# A nanobody against UPF0102 protein CMH31_01340, mutation by mutation

The starting design is a 117-residue nanobody, modelled against a largely helical patch of the bacterial UPF0102 protein CMH31_01340.

Target sequence: MVKTHKQKTYDRGIWAEKYAAGYLVAKGYKILEERYKTQYGEIDLIIQKGNVIAFVEVKSRRSIDEALESITPKMRTRIGNAAQYYLSQNEEAIYCDLRFDVIAIKPPLFLAHLDNAWCLDA

Starting nanobody: QVQLQESGGGLVEAGGSLRLSCLGSGLTSSLIGMGWFRQAPGKEREFVASIFWNIGTINYADSVKGRFTISRDNAKNTVYLQMSSLKPEDTAVYYCAGLHSTFKTVWGQGTQVTVSS

Folding the sequences together gives this model.
């Protein structure tokens, strides 16, 4: 059975997110949301460890630098809007330390996780 | 920096109304949302209402829906909480909270609301 190029790309994205989620659990994070979609934007993973909640973007790249370069200002705005919506629906999260993270991943051999990869500056 | 100052608290009889104000000063253009929380003696601080103006959402705790209204005056950098049909269980210190664009929370000092029977 031959999958289309679009289906292969979609399947790889799902596998990358699942691989990243497993890595994060192994690091002691709790997965709060996977593929959090809103009318304002979407977030690949929302995770928590202690008093920290992180909004995570997962990119199939060989380095953090390449992953960061692929996250455009428009994408950062949409991720930020989805995060604001998350806070509006989960009011206790305002007490946590909030951050935006990036995971660059190329299975089976490469994964890098950058905490505080960007912030929403006006 | 952003600083928040609440006002409008006081003593009111049950069934009455009060309007709380939260005035932002400093770099208030960096705020992306504001809300009200309250803390009664011996209890944890609880959510009351929020407004996030970049995405246009307003939310209320179930306990205050239909009685309280949150609103924003952009020209005055002020968020209001109009409280109506007040009950003794609404007695608390009310805190304004602001969410900075860096996703850091700024808290006001609080204003006392006391509702007598």
């Amino acid at each position: 059975m031959v999958k289309t190029h679009k289906q292969k790309t979609y399947d790889r994205g799902i596998w990358a997110e699942k691989y990243a989620a497993g890595y994060l659990v192994a690091k002691g994070y709790k997965i709060l949301e996977e593929r959090y979609k809103t009318q304002y934007g979407e977030i690949d993973l929302i995770i928590q460890k202690g008093n920290v909640i992180a909004f995570v973007e997962v990119k199939s790249r060989r380095s953090i630098d390449e992953a960061l370069e692929s996250i455009t200002p428009k994408m950062r705005t949409r991720i930020g809007n989805a995060a604001q919506y998350y806070l509006s629906q989960n009011e206790e999260a305002i007490y946590c330390d909030l951050r935006f993270d990036v995971i660059a991943i190329k299975p089976p051999l490469f994964l890098a996780h950058l905490d505080n990869a960007w912030c929403l500056d006006a | 920096q952003v600083q928040l100052q609440e006002s409008g608290g006081g003593l009111v009889e049950a069934g009455g109304s009060l309007r709380l104000s939260c005035l932002g000063s400093g770099l208030t253009s960096s705020l992306i949302g504001m809300g009200w929380f309250r803390q009664a003696p011996g209890k944890e601080r609880e959510f009351v209402a929020s407004i996030f103006w970049n995405i246009g959402t307003i939310n209320y705790a179930d306990s205050v829906k239909g009685r309280f209204t949150i609103s924003r005056d952009n020209a005055k950098n002020t968020v209001y909480l109009q409280m109506s049909s007040l009950k003794p269980e609404d007695t608390a210190v009310y805190y304004c909270a602001g969410l900075h664009s860096t996703f850091k929370t700024v808290w006001g000092q609080g204003t006392q609301v006391t509702v007598s029977s």

Residues are numbered sequentially along each chain, without an antibody numbering scheme. In the nanobody's CDR2 loop, I55 lies against target Y40, N81, Q84 and Y85. From CDR3, F103 reaches a mostly hydrophobic cluster that includes target L87, L98 and F100. Framework residues F37, R45 and W107 gather around target Y95.

Every structure and binding outcome here is computed rather than measured. Each trial mutates the baseline, meaning the best design so far.

## Trial 1: N54I

Is the N54I variant an improvement over the baseline?

Prediction: No, it is on par.

Binder N54 only grazes target Q84, and isoleucine merely brushes N81 and Q84. The added hydrophobic surface seems to find little to cover, and N54 stays.

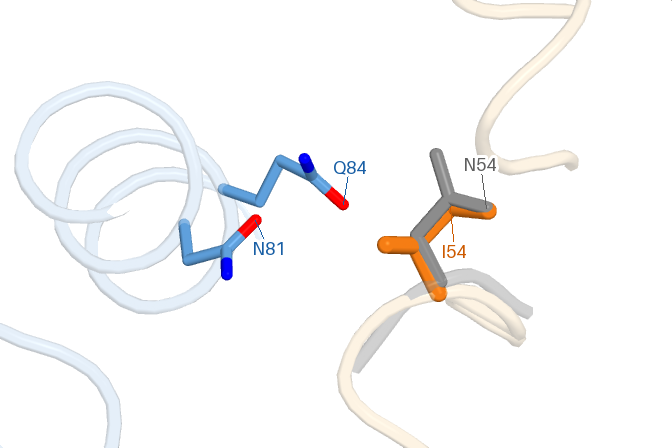
N54I near target N81 and Q84, with the old side chain gray, the new one orange and target residues blue. Each close-up shows one of several predicted models, with close polar atoms joined by dashes; a bond that most other predictions lack is treated as absent in the text.

## Trial 2: S101T and T102R

With S101T and T102R, does the nanobody still hold onto the target as well?

Prediction: No, it is expected to hold on less well.

Both CDR3 residues originally skim target L120. Now T101 rests against target L120 and A122, and R102 against C119, but binder L99 loses target I94. That trade may be unfavorable, though neither mutation can be blamed alone. Both are dropped.

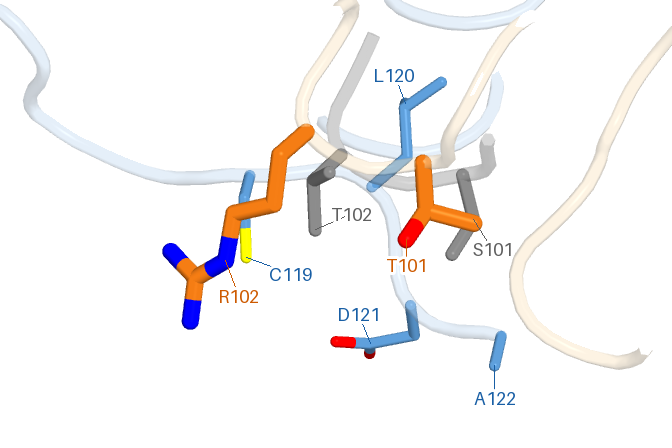
S101T and T102R beside target C119, L120, D121 and A122.

## Trial 3: I55F

Does I55F make the binder stick better?

Prediction: No, it makes computed binding far worse.

Besides its packing contacts, binder I55 makes a backbone hydrogen bond to target Y40. With phenylalanine, the nanobody cannot be placed reliably, so there are no new contacts to read. The rigid ring may fit this spot poorly.

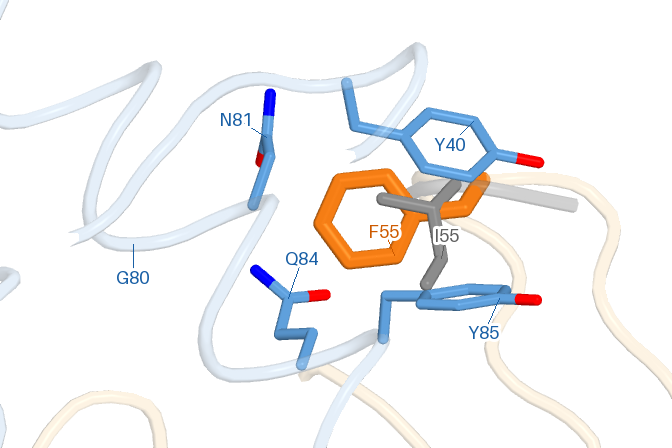
I55F laid onto the earlier design's pose, near target Y40, N81, Q84 and Y85.

## Trial 4: I55L

Were the binder to carry I55L, how would it fare?

Prediction: Likely far worse than the baseline.

Leucine matches isoleucine in size and greasiness but branches one carbon farther from the backbone. Again no dependable arrangement emerges, suggesting that the surface around target Y40 and Y85 is sensitive to shape.

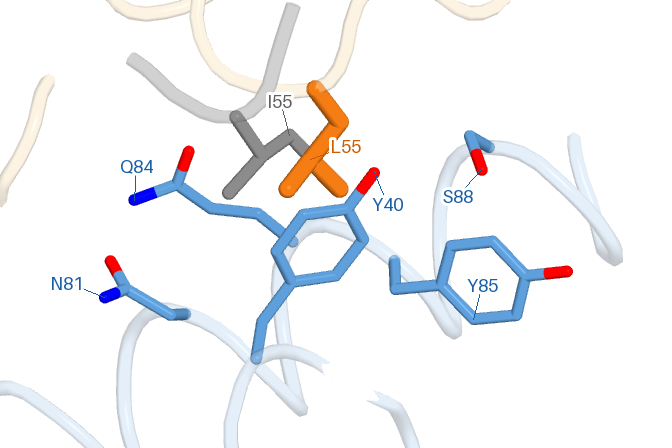
I55L among target Y40, N81, Q84, Y85 and S88.

## Trial 5: I55V

How does I55V affect the bound state?

Prediction: The modelled bound state is strongly destabilized.

Valine keeps isoleucine's branching but is a carbon shorter, and the binder's position is again uncertain. Spanning target Y40, N81, Q84 and Y85 may take both length and shape. The starting design remains the baseline.

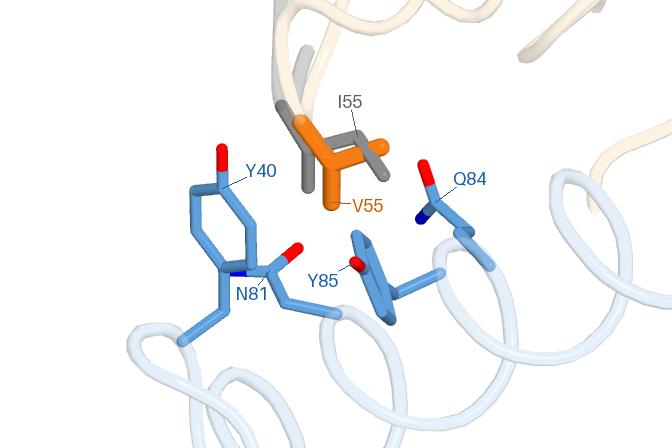
I55V with target Y40, N81, Q84 and Y85.

## Trial 6: F52Y and N54T

Do F52Y and N54T together improve on the baseline?

Prediction: Yes, they are a predicted improvement.

Binder T54 hydrogen-bonds to target Q84, which asparagine hardly reached. The ring at binder position 52 keeps target S88 but gives up Q84. The new bond is a plausible source of the gain, although neither mutation is tested alone. Both join the baseline.

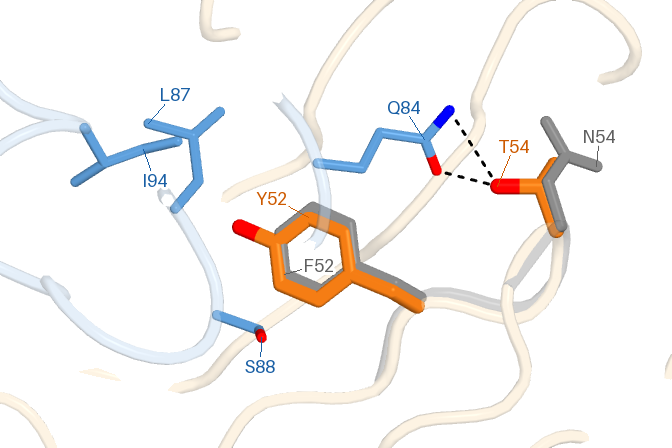
F52Y and N54T with target Q84, L87, S88 and I94.

## Trial 7: F103H

Does the F103H variant keep its grip on the target?

Prediction: No, its expected grip is far weaker.

Binder F103 nestles among target G80, A83, Q84, L87, L98, F100 and L120. The histidine variant yields no trustworthy complex. A smaller, polar ring probably suits this oily site poorly, and F103 stays.

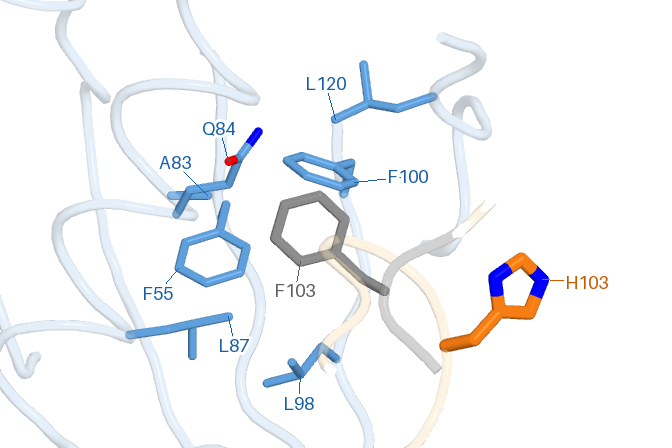
F103H laid onto the earlier design's pose, near target F55, A83, L87, L98, F100 and L120.

## Trial 8: T57V

Does T57V help the nanobody stick?

Prediction: Yes, it improves computed binding.

Valine replaces threonine's hydroxyl with a methyl. The side chain switches from target Y85 to Y40, while binder Y52 gains contact with target Q84. A nonpolar group may sit more comfortably against that aromatic residue. V57 is carried forward.

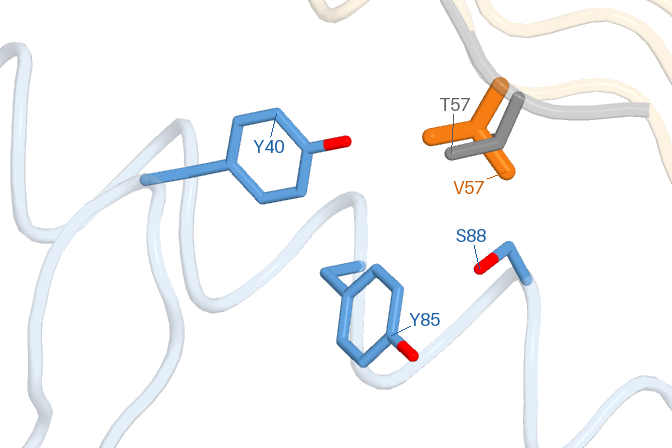
T57V beside target Y40, Y85 and S88.

## Trial 9: T102S

How would a binder with T102S fare against the baseline?

Prediction: Likely on par.

Binder T102 has only a glancing contact with target L120, and serine has no consistent partner. The missing methyl apparently contributes little, and the baseline is unchanged.

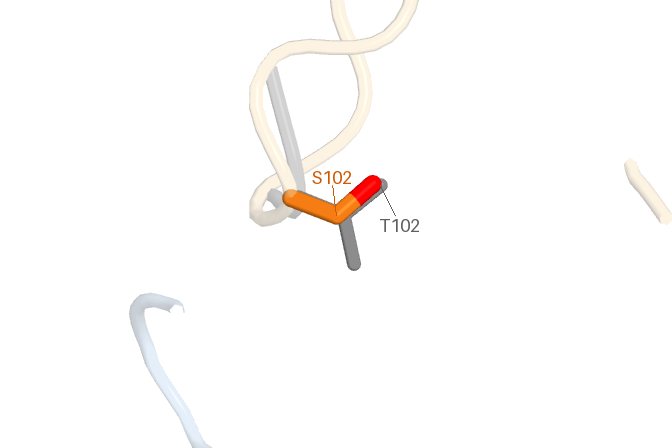
T102S, with no target residue close enough to be drawn.

## Trial 10: I55L

What does I55L do to the bound state, now that the binder has Y52, T54 and V57?

Prediction: The modelled bound state is destabilized.

Leucine meets the same target residues as isoleucine: Y40, N81, Q84 and Y85. Binder S101 gains a hydrogen bond to target D121, but binder V57 loses target Y40. Leucine's shape may disturb neighboring packing. It falls short in both backgrounds, so I55 stays.

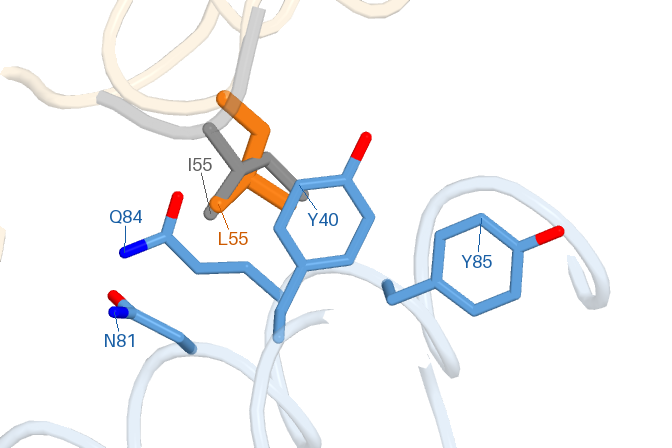
I55L against target Y40, N81, Q84 and Y85.

## Trial 11: I55N and S101M

Is the variant with I55N and S101M an improvement?

Prediction: No, it is a large step backward.

Polar asparagine replaces the hydrophobic side chain beside target Y40 and Y85, while methionine replaces a serine that just skims target L120. No reliable placement results. Earlier substitutions make binder position 55 the likelier culprit, but S101M is not tested separately. Neither is kept.

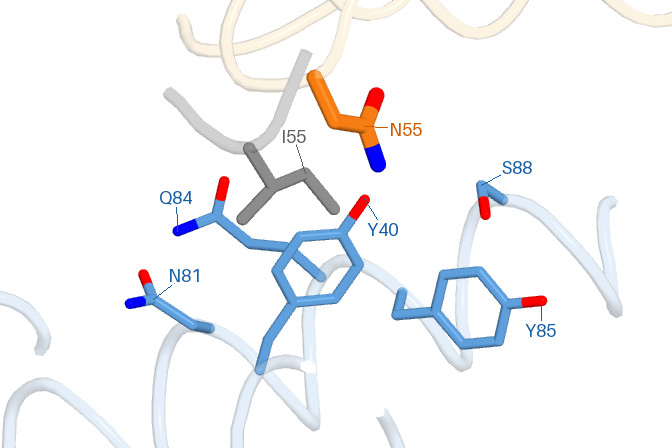
I55N with target Y40, N81, Q84, Y85 and S88.

## Trial 12: S30T

Does the S30T variant hold on as well as before?

Prediction: Yes, it is expected to hold about as well.

Neither serine nor threonine at this CDR1 position makes lasting contact with the target, which fits the neutral result. S30 stays.

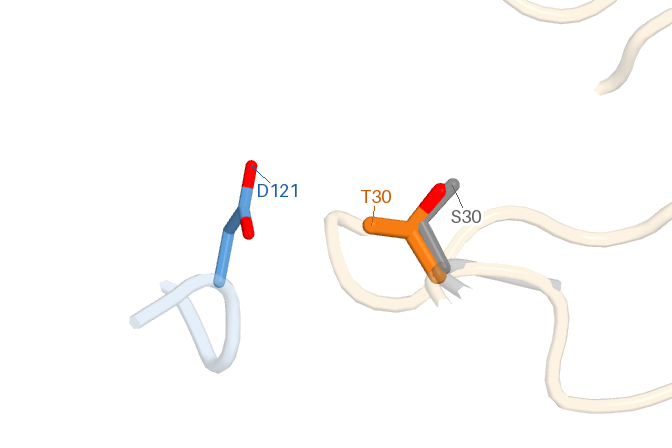
S30T with target D121.

## Trial 13: T105A

Does T105A make the binder stick better?

Prediction: No, computed binding stays roughly where it was.

Alanine still leans on target I94 but cannot form threonine's hydrogen bond to its backbone. Binder F103 also loses target F55. Neither interaction appears essential, perhaps because the remaining packing suffices. The baseline keeps T105.

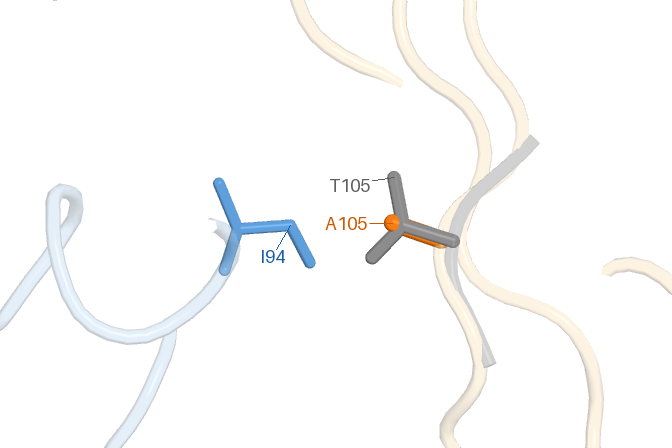
T105A beside target I94.

## Trial 14: S30T and T102S

Were the binder to carry both S30T and T102S, how would it fare?

Prediction: Likely level with the baseline.

Binder position 30 still lacks a regular partner, and position 102 gives up its faint touch on target L120. The mutations are neutral together, as they are apart, and neither is adopted.

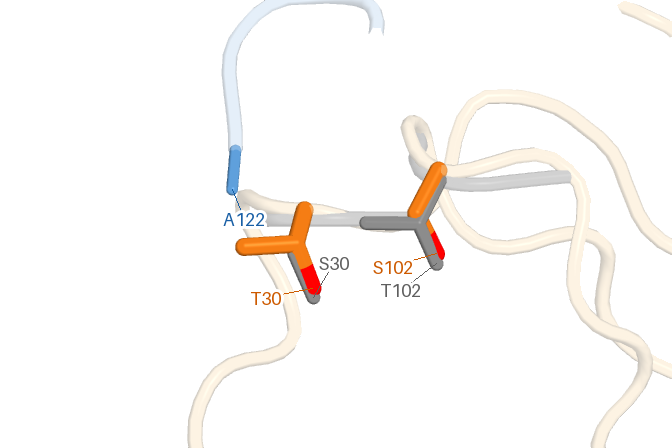
S30T and T102S with target A122.

## Trial 15: Y52F and V57S

What is the impact of Y52F and V57S on the bound state?

Prediction: The modelled bound state is much less stable.

Binder F52 retains target Q84 and S88 but loses L87. Binder S57 leaves target Y40 and only brushes S88. Hydrogen bonds return between binder I55 and target Y40, and between binder N59 and target Q89, yet they apparently cannot offset the lost packing. Each mutation's share is unknown, and both are dropped.

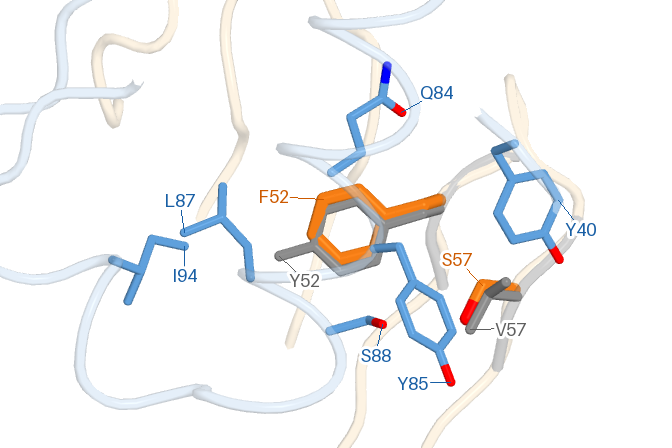
Y52F and V57S with target Y40, Q84, Y85, L87, S88 and I94.

## Trial 16: F103A

Is F103A an improvement over the baseline?

Prediction: No, it is a major setback.

Binder F103 contacts target F55, G80, A83, L87, L98, F100 and L120, whereas alanine scarcely reaches L98. Elsewhere, binder R45, Y52 and L99 lose target Y95, Q84 and L87, respectively. The ring probably helps seat the whole nanobody, and it stays.

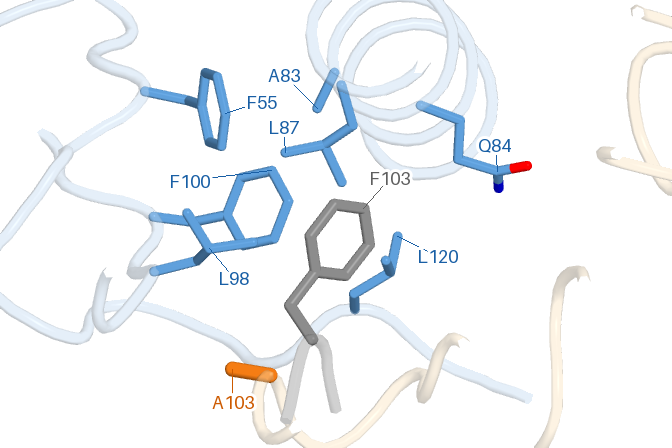
F103A among target F55, A83, Q84, L87, L98, F100 and L120.

## The final design: F52Y, N54T and T57V

The best design comes from trial 8 and carries F52Y, N54T and T57V. It is predicted to bind far better than the start, with moderate confidence in the modelled interface.

Final nanobody: QVQLQESGGGLVEAGGSLRLSCLGSGLTSSLIGMGWFRQAPGKEREFVASIYWTIGVINYADSVKGRFTISRDNAKNTVYLQMSSLKPEDTAVYYCAGLHSTFKTVWGQGTQVTVSS

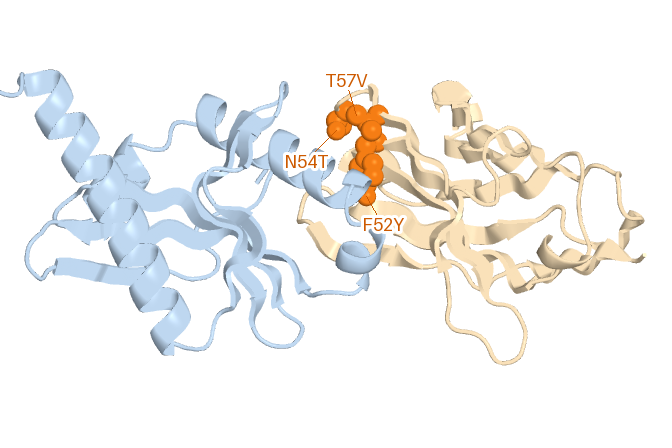
The final complex, with the target pale blue, the binder pale orange and the side chains changed by F52Y, N54T and T57V as orange spheres.

## What this target wants from a binder

The predictions favor phenylalanine at binder position 103, filling the hydrophobic site around target L87, L98 and F100, and isoleucine at 55, fitted against target Y40, N81, Q84 and Y85. Nearby, they favor nonpolar valine at 57 and the pairing of Y52 with T54, which supplies an aromatic ring against the target helix and a hydrogen bond to target Q84. Binder F37, R45, L99 and W107 cover target I94 and Y95, though no trial varies them.

The predictions argue against a small or polar residue at binder position 103, even conservative replacements at 55, and the pairs S101T with T102R and Y52F with V57S. Modest changes at 30, 102 and 105 make little difference. Overall, they favor preserving well-fitted hydrophobic packing over gaining hydrogen bonds at its expense.